# Designing a nanobody against FRMPD2

A histidine on a helix of human FERM and PDZ domain-containing protein 2 (FRMPD2) marks this site. The starting nanobody's CDR3 loop reaches it while pairing, backbone to backbone, with a neighbouring target strand. All structures and outcomes here are computed predictions, not laboratory measurements.

Target sequence: RDLCVVLLNGQHLEVKCDVESTVGAVFNAVTSFANLEELTYFGLAYMKSKEFFFLDSETRLCKIAPEGWREQPQKTSMNTFTLFLRIKFFVSHYGLLQHSLTRHQFYLQLRKDILEERLYCNEEILLQLGVLALQAEFGNYPKEQVESKPYFHVEDYIPASLIERMTALRVQVEVSEMHRLSSALWGEDAELKFLRVTQQLPEYGVLVHQVFSEKRRPEEEMALGICAKGVIVYEVKNNSRIAMLRFQWRETGKISTYQKKFTITSSVTGKKHTFVTDSAKTSKYLLDLCSAQHGFNAQMG

Starting nanobody: EVQLLESGGGLVQPGGSLRLSCAASGFTFSSYWMSWVRQAPGKGPEWVSGIDTSGGSTYYARSVKGRFTISRDNSKNTLYLQMNSLRAEDTAVYYCARGGSETYYIDEGYFDYRGQGTLVTVSS

A model of the two together, with the target as the first chain:
Amino acid sequence: RDLCVVLLNGQHLEVKCDVESTVGAVFNAVTSFANLEELTYFGLAYMKSKEFFFLDSETRLCKIAPEGWREQPQKTSMNTFTLFLRIKFFVSHYGLLQHSLTRHQFYLQLRKDILEERLYCNEEILLQLGVLALQAEFGNYPKEQVESKPYFHVEDYIPASLIERMTALRVQVEVSEMHRLSSALWGEDAELKFLRVTQQLPEYGVLVHQVFSEKRRPEEEMALGICAKGVIVYEVKNNSRIAMLRFQWRETGKISTYQKKFTITSSVTGKKHTFVTDSAKTSKYLLDLCSAQHGFNAQMG
Amino acid sequence: EVQLLESGGGLVQPGGSLRLSCAASGFTFSSYWMSWVRQAPGKGPEWVSGIDTSGGSTYYARSVKGRFTISRDNSKNTLYLQMNSLRAEDTAVYYCARGGSETYYIDEGYFDYRGQGTLVTVSS
Repeated sequence: RDLCVVLLNGQHLEVKCDVESTVGAVFNAVTSFANLEELTYFGLAYMKSKEFFFLDSETRLCKIAPEGWREQPQKTSMNTFTLFLRIKFFVSHYGLLQHSLTRHQFYLQLRKDILEERLYCNEEILLQLGVLALQAEFGNYPKEQVESKPYFHVEDYIPASLIERMTALRVQVEVSEMHRLSSALWGEDAELKFLRVTQQLPEYGVLVHQVFSEKRRPEEEMALGICAKGVIVYEVKNNSRIAMLRFQWRETGKISTYQKKFTITSSVTGKKHTFVTDSAKTSKYLLDLCSAQHGFNAQMG
Repeated sequence: EVQLLESGGGLVQPGGSLRLSCAASGFTFSSYWMSWVRQAPGKGPEWVSGIDTSGGSTYYARSVKGRFTISRDNSKNTLYLQMNSLRAEDTAVYYCARGGSETYYIDEGYFDYRGQGTLVTVSS
């Protein structure tokens, strides 16, 4: 049986596996191929509704595969089984990462999350991050560059929503000018500065999942952000999310699930905050994710 | 006044079995979901199993699924936990609790209700 794993560098890896293979077996094969040694930050995830859901290592592949994958030796668009190598646990400072290859993976995911608008920041920071990515790839501004002649595709460095607001021409001109005026940075040094900027963002390391209010007729989408520091409750409007409540782990007494419901109980106020998910499986997943993130936070001290 | 009294704990060898009981009083037992929670020495509480009001739906933590069976007898106001294939890591004080929601406890003091607990020791 064939399984596709998407790596953070964009590579699509074909993994041959038995129907009875586990997620852990695939994870070991993929991380060995990628020469990763600091494995505790990474996991395999599947994508559902533009969200990543991490898998336990003991989960059988047949339990999560699309219909027909087990019975069919050839892949089609209807039975393609795709997983993603993603970072599940984000360190507070990149200096805690022991290997340059690990820091490179953090850079790759944060860059991808910025471009795909999973990680939000203001226009000024988006432009700065685009220039840092240019510097990582090209180094200094090209010496023989005609000022208005493009040497990069704006879509590779700047999110589509900002390109629409500024126009592609204005983005290209502003990023080029910022690149021209920037101090010399290259390769890993530019990537580290990218990491330094992104780790200061409010949503750095926050895993966001759609939920709904418990109201009888909710009209507004909500989201939960789960991270090492705790849980953030968002209201979602007009493709943007606004933080409404924040729960640090030390301010949280317990987290409970019942069917599609996910409840946070504050240890400060005693108040319960209940959200509705699309399934009991999602509610259980969110509880398990909170458990994992809380455990990671304790290790980082 | 709500009272929960656990019993049936003891010393058992790995692979052995025990059956825990919880006698409930002071509330309408049949109206509440019930659960078992355990606390190993030096660890925080861990939800083990839950059961709905009628006993029609049962729920288990991954660590015990397939080995433990929760049940209830509403005519006797009693909750049960049949524990089979016991392992050393099952050693804990077991508490019965009102409420069946699967729960991750961050603050150890955030139980709704529990009795004194019953100690289960799995040791060769």

Numbering runs sequentially along each chain and follows no antibody scheme. Swaps are always in the binder, and each variant is compared with its parent, the best design so far.

## CDR1, CDR2 and the base of CDR3

Is S31D+W33Y tolerated without loss of predicted affinity?

Result: No, predicted affinity drops, and the starting design remains the parent. In CDR1, S31 has no lasting contact, while W33 lies against target Y258. The variant cannot be placed reliably on the target. A smaller ring may cover that tyrosine less well, but the new negative charge at position 31 could also be responsible.

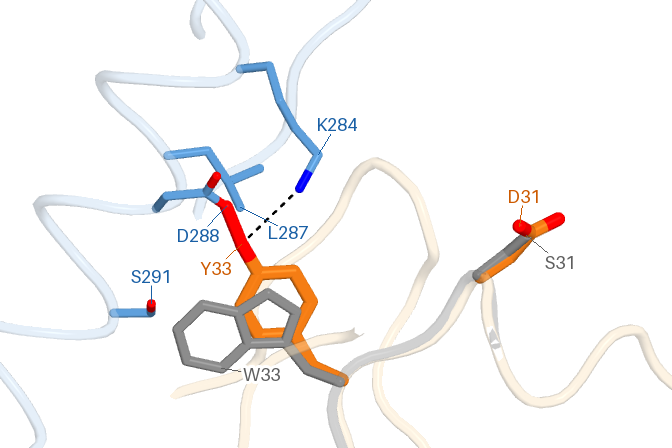
S31D+W33Y with target K284, L287, D288 and S291, the parent overlaid on the variant's pose, with old side chains gray, new ones orange and target residues blue. Each close-up shows one of several predicted models, with close polar atoms joined by dashes; a bond that most other predictions lack is treated as absent in the text.

How does S54E+Y113P alter the modelled interaction between binder and target?

Result: The modelled interaction is greatly enhanced, and this variant becomes the parent. Neither position 54 in CDR2 nor position 113 in CDR3 holds a steady contact before or after, so contacts do not explain the gain. Proline might restrict the base of the loop, or glutamate might act through overall charge, but neither swap can be credited alone.

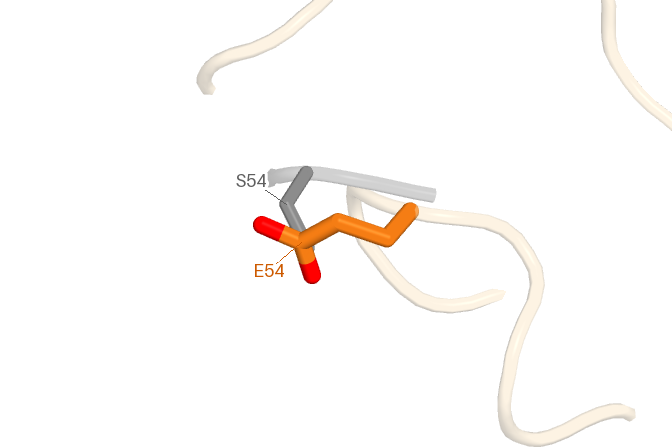
S54E, with no target residue near enough to be drawn.

## CDR3 and the neighbouring loops

Can W33Y+Y104I+Y105E+Y110H out-bind the parent in the prediction?

Result: No, its predicted binding falls far short, and the parent stays. In the parent, W33 rests on target Y258 and Y105 on target K254, while Y110 covers target G253, K254, T265 and S267. Binder Y104 pairs its backbone with target I255, lies against target L287, S291 and H294, and hydrogen-bonds to that histidine.

The variant has no dependable pose. Isoleucine has neither the ring nor the hydroxyl of tyrosine, and changing so many aromatic residues probably removes much of the packing surface. The cost of each swap is unknown.

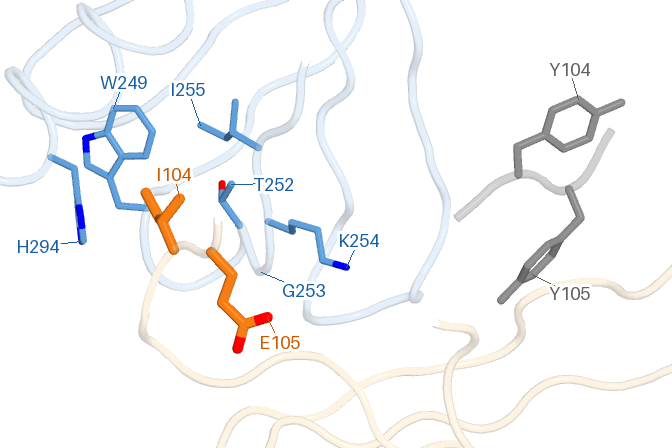
Y104I+Y105E with target W249, T252, G253, K254, I255 and H294, the parent overlaid on the variant's pose.

Is W33G+G100H+P113H predicted to be a poorer binder than the parent?

Result: Yes, it is predicted to be far poorer, and it is dropped. Glycine removes the ring with which binder W33 meets target Y258. Binder G100 and P113 have no steady target partners in the parent, so histidines there might act through the shape of CDR3. The new complex is too uncertain to show whether they do.

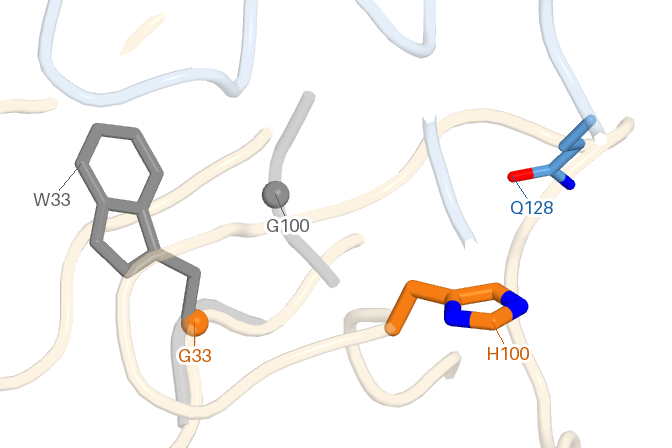
W33G+G100H with target Q128, the parent overlaid on the variant's pose.

Would you expect W33G+R98K+P113H to loosen the binder's hold on the target?

Result: Yes, the computed hold loosens greatly, and the parent is kept. The tryptophan beside target Y258 is again removed, and no trustworthy pose emerges. Binder R98 has no lasting target contact. Lysine keeps its charge but offers fewer hydrogen bonds, which could matter for supporting the loop, although this variant does not isolate that effect.

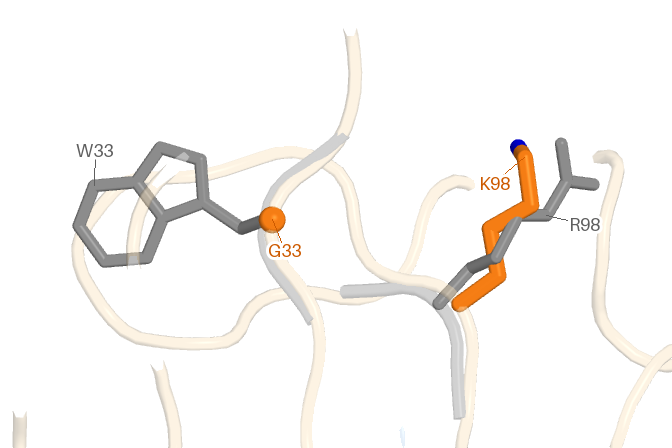
W33G+R98K, the parent overlaid on the variant's pose, with no target residue near enough to be drawn.

Is W33G+E54S+S57E+S101V+P113H bad news for predicted binding?

Result: No, predicted binding rises slightly, and this variant becomes the parent. Binder position 33 loses its contact with target Y258. However, where S101 only grazes target S256, T257 and Y258, V101 packs against target S256 and Y258, and binder Y59 also settles against that tyrosine. Binder E57 brushes target Q259, while positions 54 and 113 remain without steady partners.

Valine's branched, nonpolar side chain suits an aromatic neighbour and may, with Y59, make up for the tryptophan, though no single swap can claim the gain. W33G+P113H also appears in the previous two variants, so its effect evidently cannot be judged apart from the accompanying swaps.

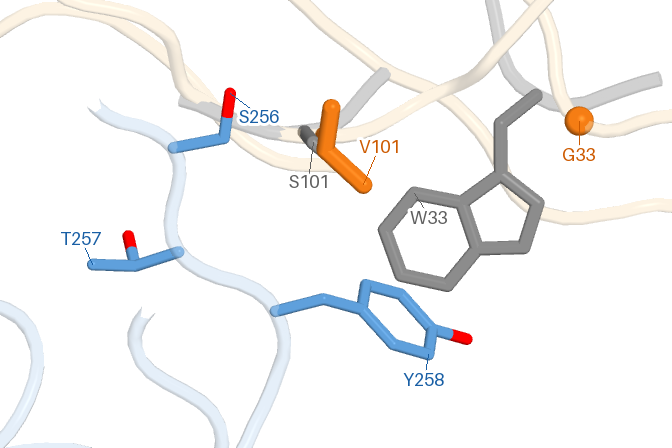
S101V+W33G with target S256, T257 and Y258.

## Around target Y258 and Q259

Is E57S+G100R tolerated without loss of predicted affinity?

Result: No, predicted affinity is lower, and the parent stays. Binder R100 packs against target Y258 and hydrogen-bonds to it, and binder E102 gains contact with target T257. Meanwhile, binder Y59 and V101 both lose their packing on target Y258, and position 57 no longer brushes target Q259. Arginine may be displacing the tyrosine's other partners or straining the loop, and E57S may contribute.

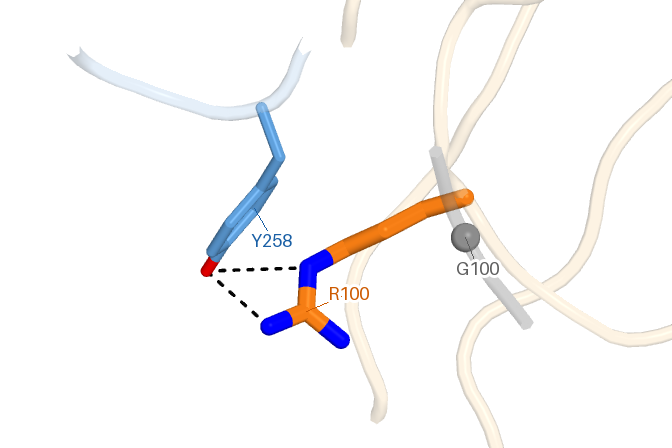
G100R with target Y258.

How does G100S+V101T alter the modelled interaction?

Result: The modelled interaction is greatly diminished, and neither swap is kept. In the parent, G100 has no steady contact and V101 lies against target S256 and Y258. The variant's placement is too uncertain to read. Threonine resembles valine in shape but trades a methyl for a hydroxyl, and serine allows fewer backbone conformations than glycine. Either could unsettle this stretch of CDR3.

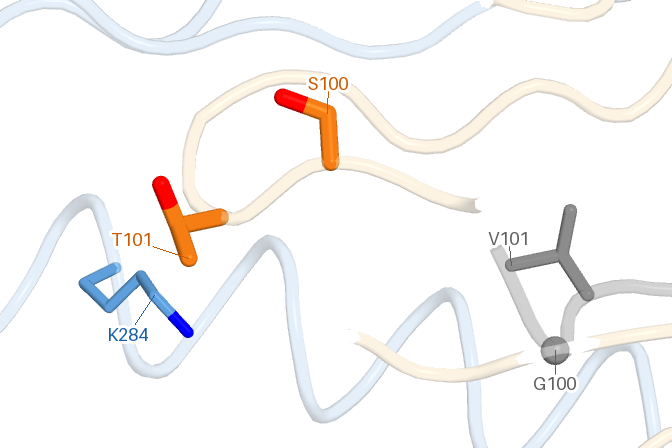
G100S+V101T with target K284, the parent overlaid on the variant's pose.

Can S54E+E57S+E108A out-bind the parent in the prediction?

Result: No, predicted binding roughly ties, so the parent stays. Binder positions 54 and 108 have no lasting contact in either form, and position 57 loses its light touch on target Q259. Binder Y59 stops packing against target Y258, as does V101 against target S256. Those contacts seem either to be worth little or to be offset by something else.

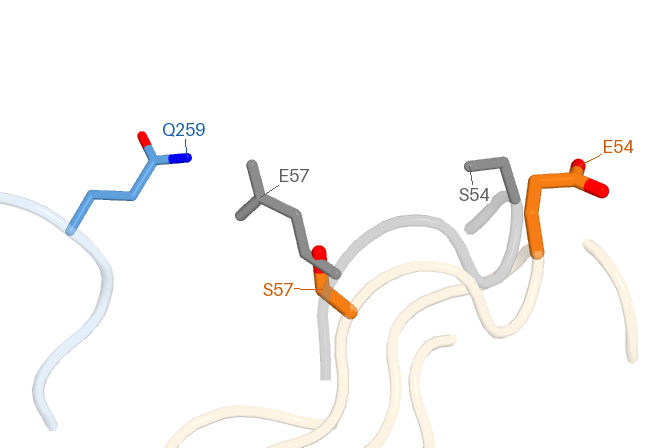
E57S+S54E with target Q259.

Is E57S+G100T+V101S predicted to be a poorer binder than the parent?

Result: Probably yes, though the prediction leaves some doubt, and the parent is kept. Binder T100 now lies against target Y258, but S101 only skims target S256, T257 and Y258, and position 57 lets go of target Q259. As with arginine, a new contact from position 100 brings no evident benefit, although the other swaps cloud the comparison.

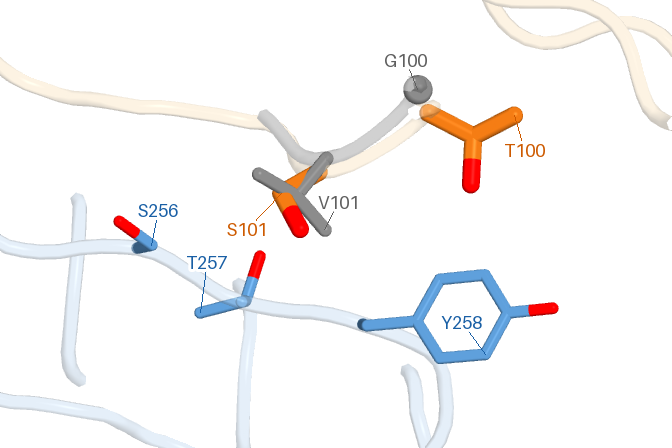
G100T+V101S with target S256, T257 and Y258.

## The periphery and the approach to the target strand

Would you expect S54E+E108A to loosen the binder's hold?

Result: No, the computed hold tightens slightly, and this variant becomes the parent. Neither position engages the target steadily before or after, and packing is lost between binder Y59 and target Y258 and between binder V101 and target S256. The contacts therefore leave the gain unexplained. This variant differs from the tied S54E+E57S+E108A only in keeping E57, which suggests a small benefit from that glutamate.

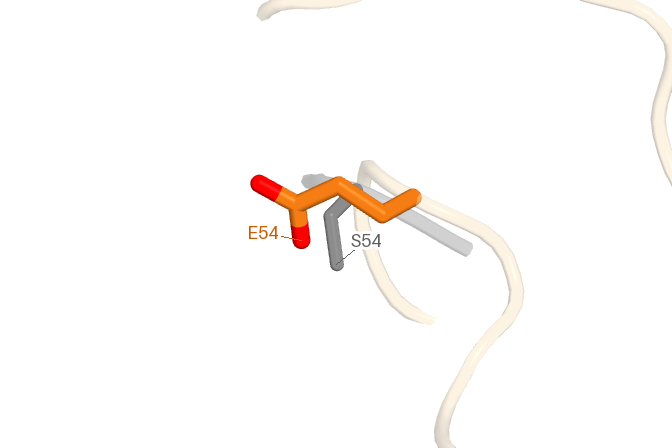
S54E, with no target residue close enough to show.

Is E54S bad news for predicted binding?

Result: No, predicted binding is about the same, and the parent keeps E54. Neither side chain has a steady target partner. Elsewhere, binder R62 gains a salt bridge to target D288 and stops packing against target D56, while binder E102 gains contact with target T257. In this background, the choice between glutamate and serine at position 54 appears to matter little.

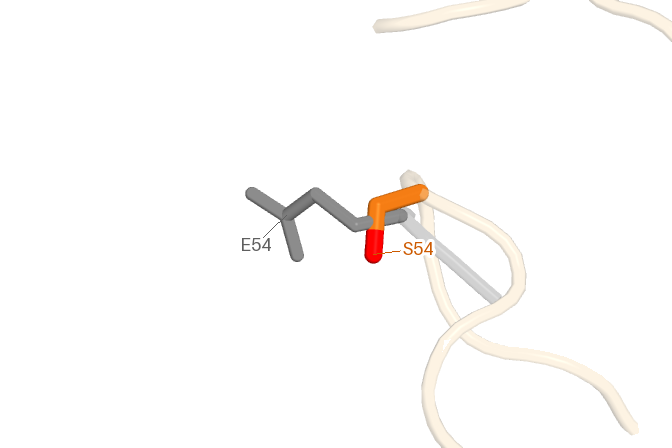
E54S, with no target residue close enough to show.

Is E54S+V101S tolerated without loss of predicted affinity?

Result: Yes, predicted affinity is essentially unchanged, and the parent stays. Valine's packing against target Y258 gives way to serine's glancing contact with target S256, T257 and Y258, and binder R62 again stops packing against target D56. Since E54S alone is neutral, valine seems dispensable here, which cautions against crediting it with the earlier gain.

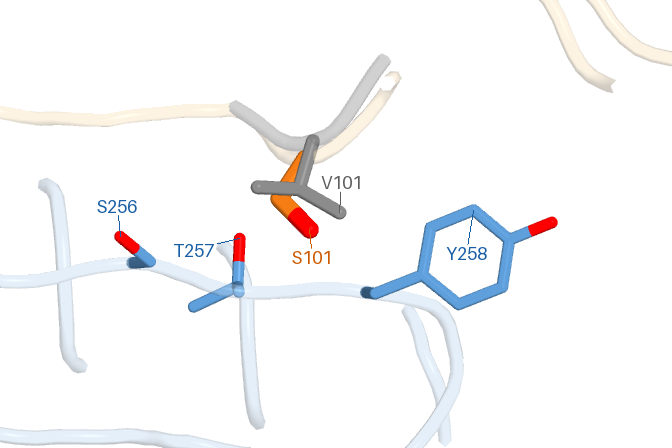
V101S with target S256, T257 and Y258.

How does G100R alone alter the modelled interaction?

Result: The modelled interaction is diminished, and the parent keeps glycine. Unlike G100, binder R100 packs against and hydrogen-bonds to target Y258, and binder Y59 now does likewise. Binder R62 trades its packing on target D56 for a salt bridge to target D288.

The added contacts do not account for the loss, but this variant ties it to a single swap. Variants with histidine, serine or threonine here also fall behind, the last less certainly and all alongside other swaps. A reasonable inference is that CDR3 benefits from glycine's backbone freedom or its lack of a side chain.

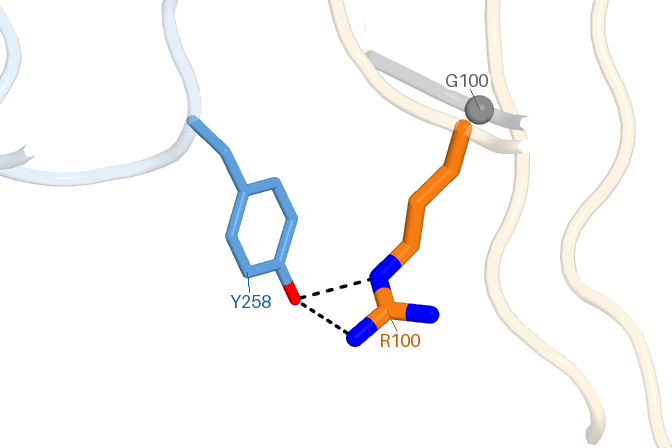
G100R with target Y258.

## The whole interface

The best design overall carries W33G+S54E+S57E+S101V+E108A+Y113H relative to the start. It is predicted to bind far better than the starting nanobody, and its interface is modelled with confidence.

Final sequence: EVQLLESGGGLVQPGGSLRLSCAASGFTFSSYGMSWVRQAPGKGPEWVSGIDTEGGETYYARSVKGRFTISRDNSKNTLYLQMNSLRAEDTAVYYCARGGVETYYIDAGYFDHRGQGTLVTVSS

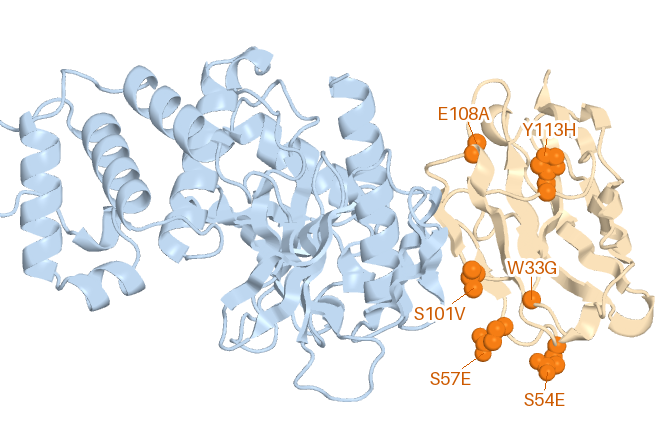
The final complex, with the target pale blue, the binder pale orange and side chains that differ from the start as orange spheres.

What does this target want from a binder? The predictions favor a CDR3 that pairs its backbone with the target strand: binder E102 with target T257, Y104 with target I255, and I106 and D107 with target G253. Along that loop, aromatic Y104 meets target L287, S291 and H294, nonpolar I106 nestles among target W249, I255 and H294, and the rings of Y105 and Y110 lie against target K254. Binder T103 hydrogen-bonds to target S256, acidic E102 pairs with target K284, and basic framework R62 pairs with target D56. These preferences rest mainly on the modelled structure, since none of these residues is swapped alone.

Near target Y258, the predictions favor glycine at binder position 100, accept valine or serine at 101, and lean slightly toward glutamate at 57. Position 54 takes glutamate or serine, while glycine at 33 works only in some combinations. They argue against replacing the interface aromatics wholesale, and against adding a side chain at position 100, even one that makes new contacts.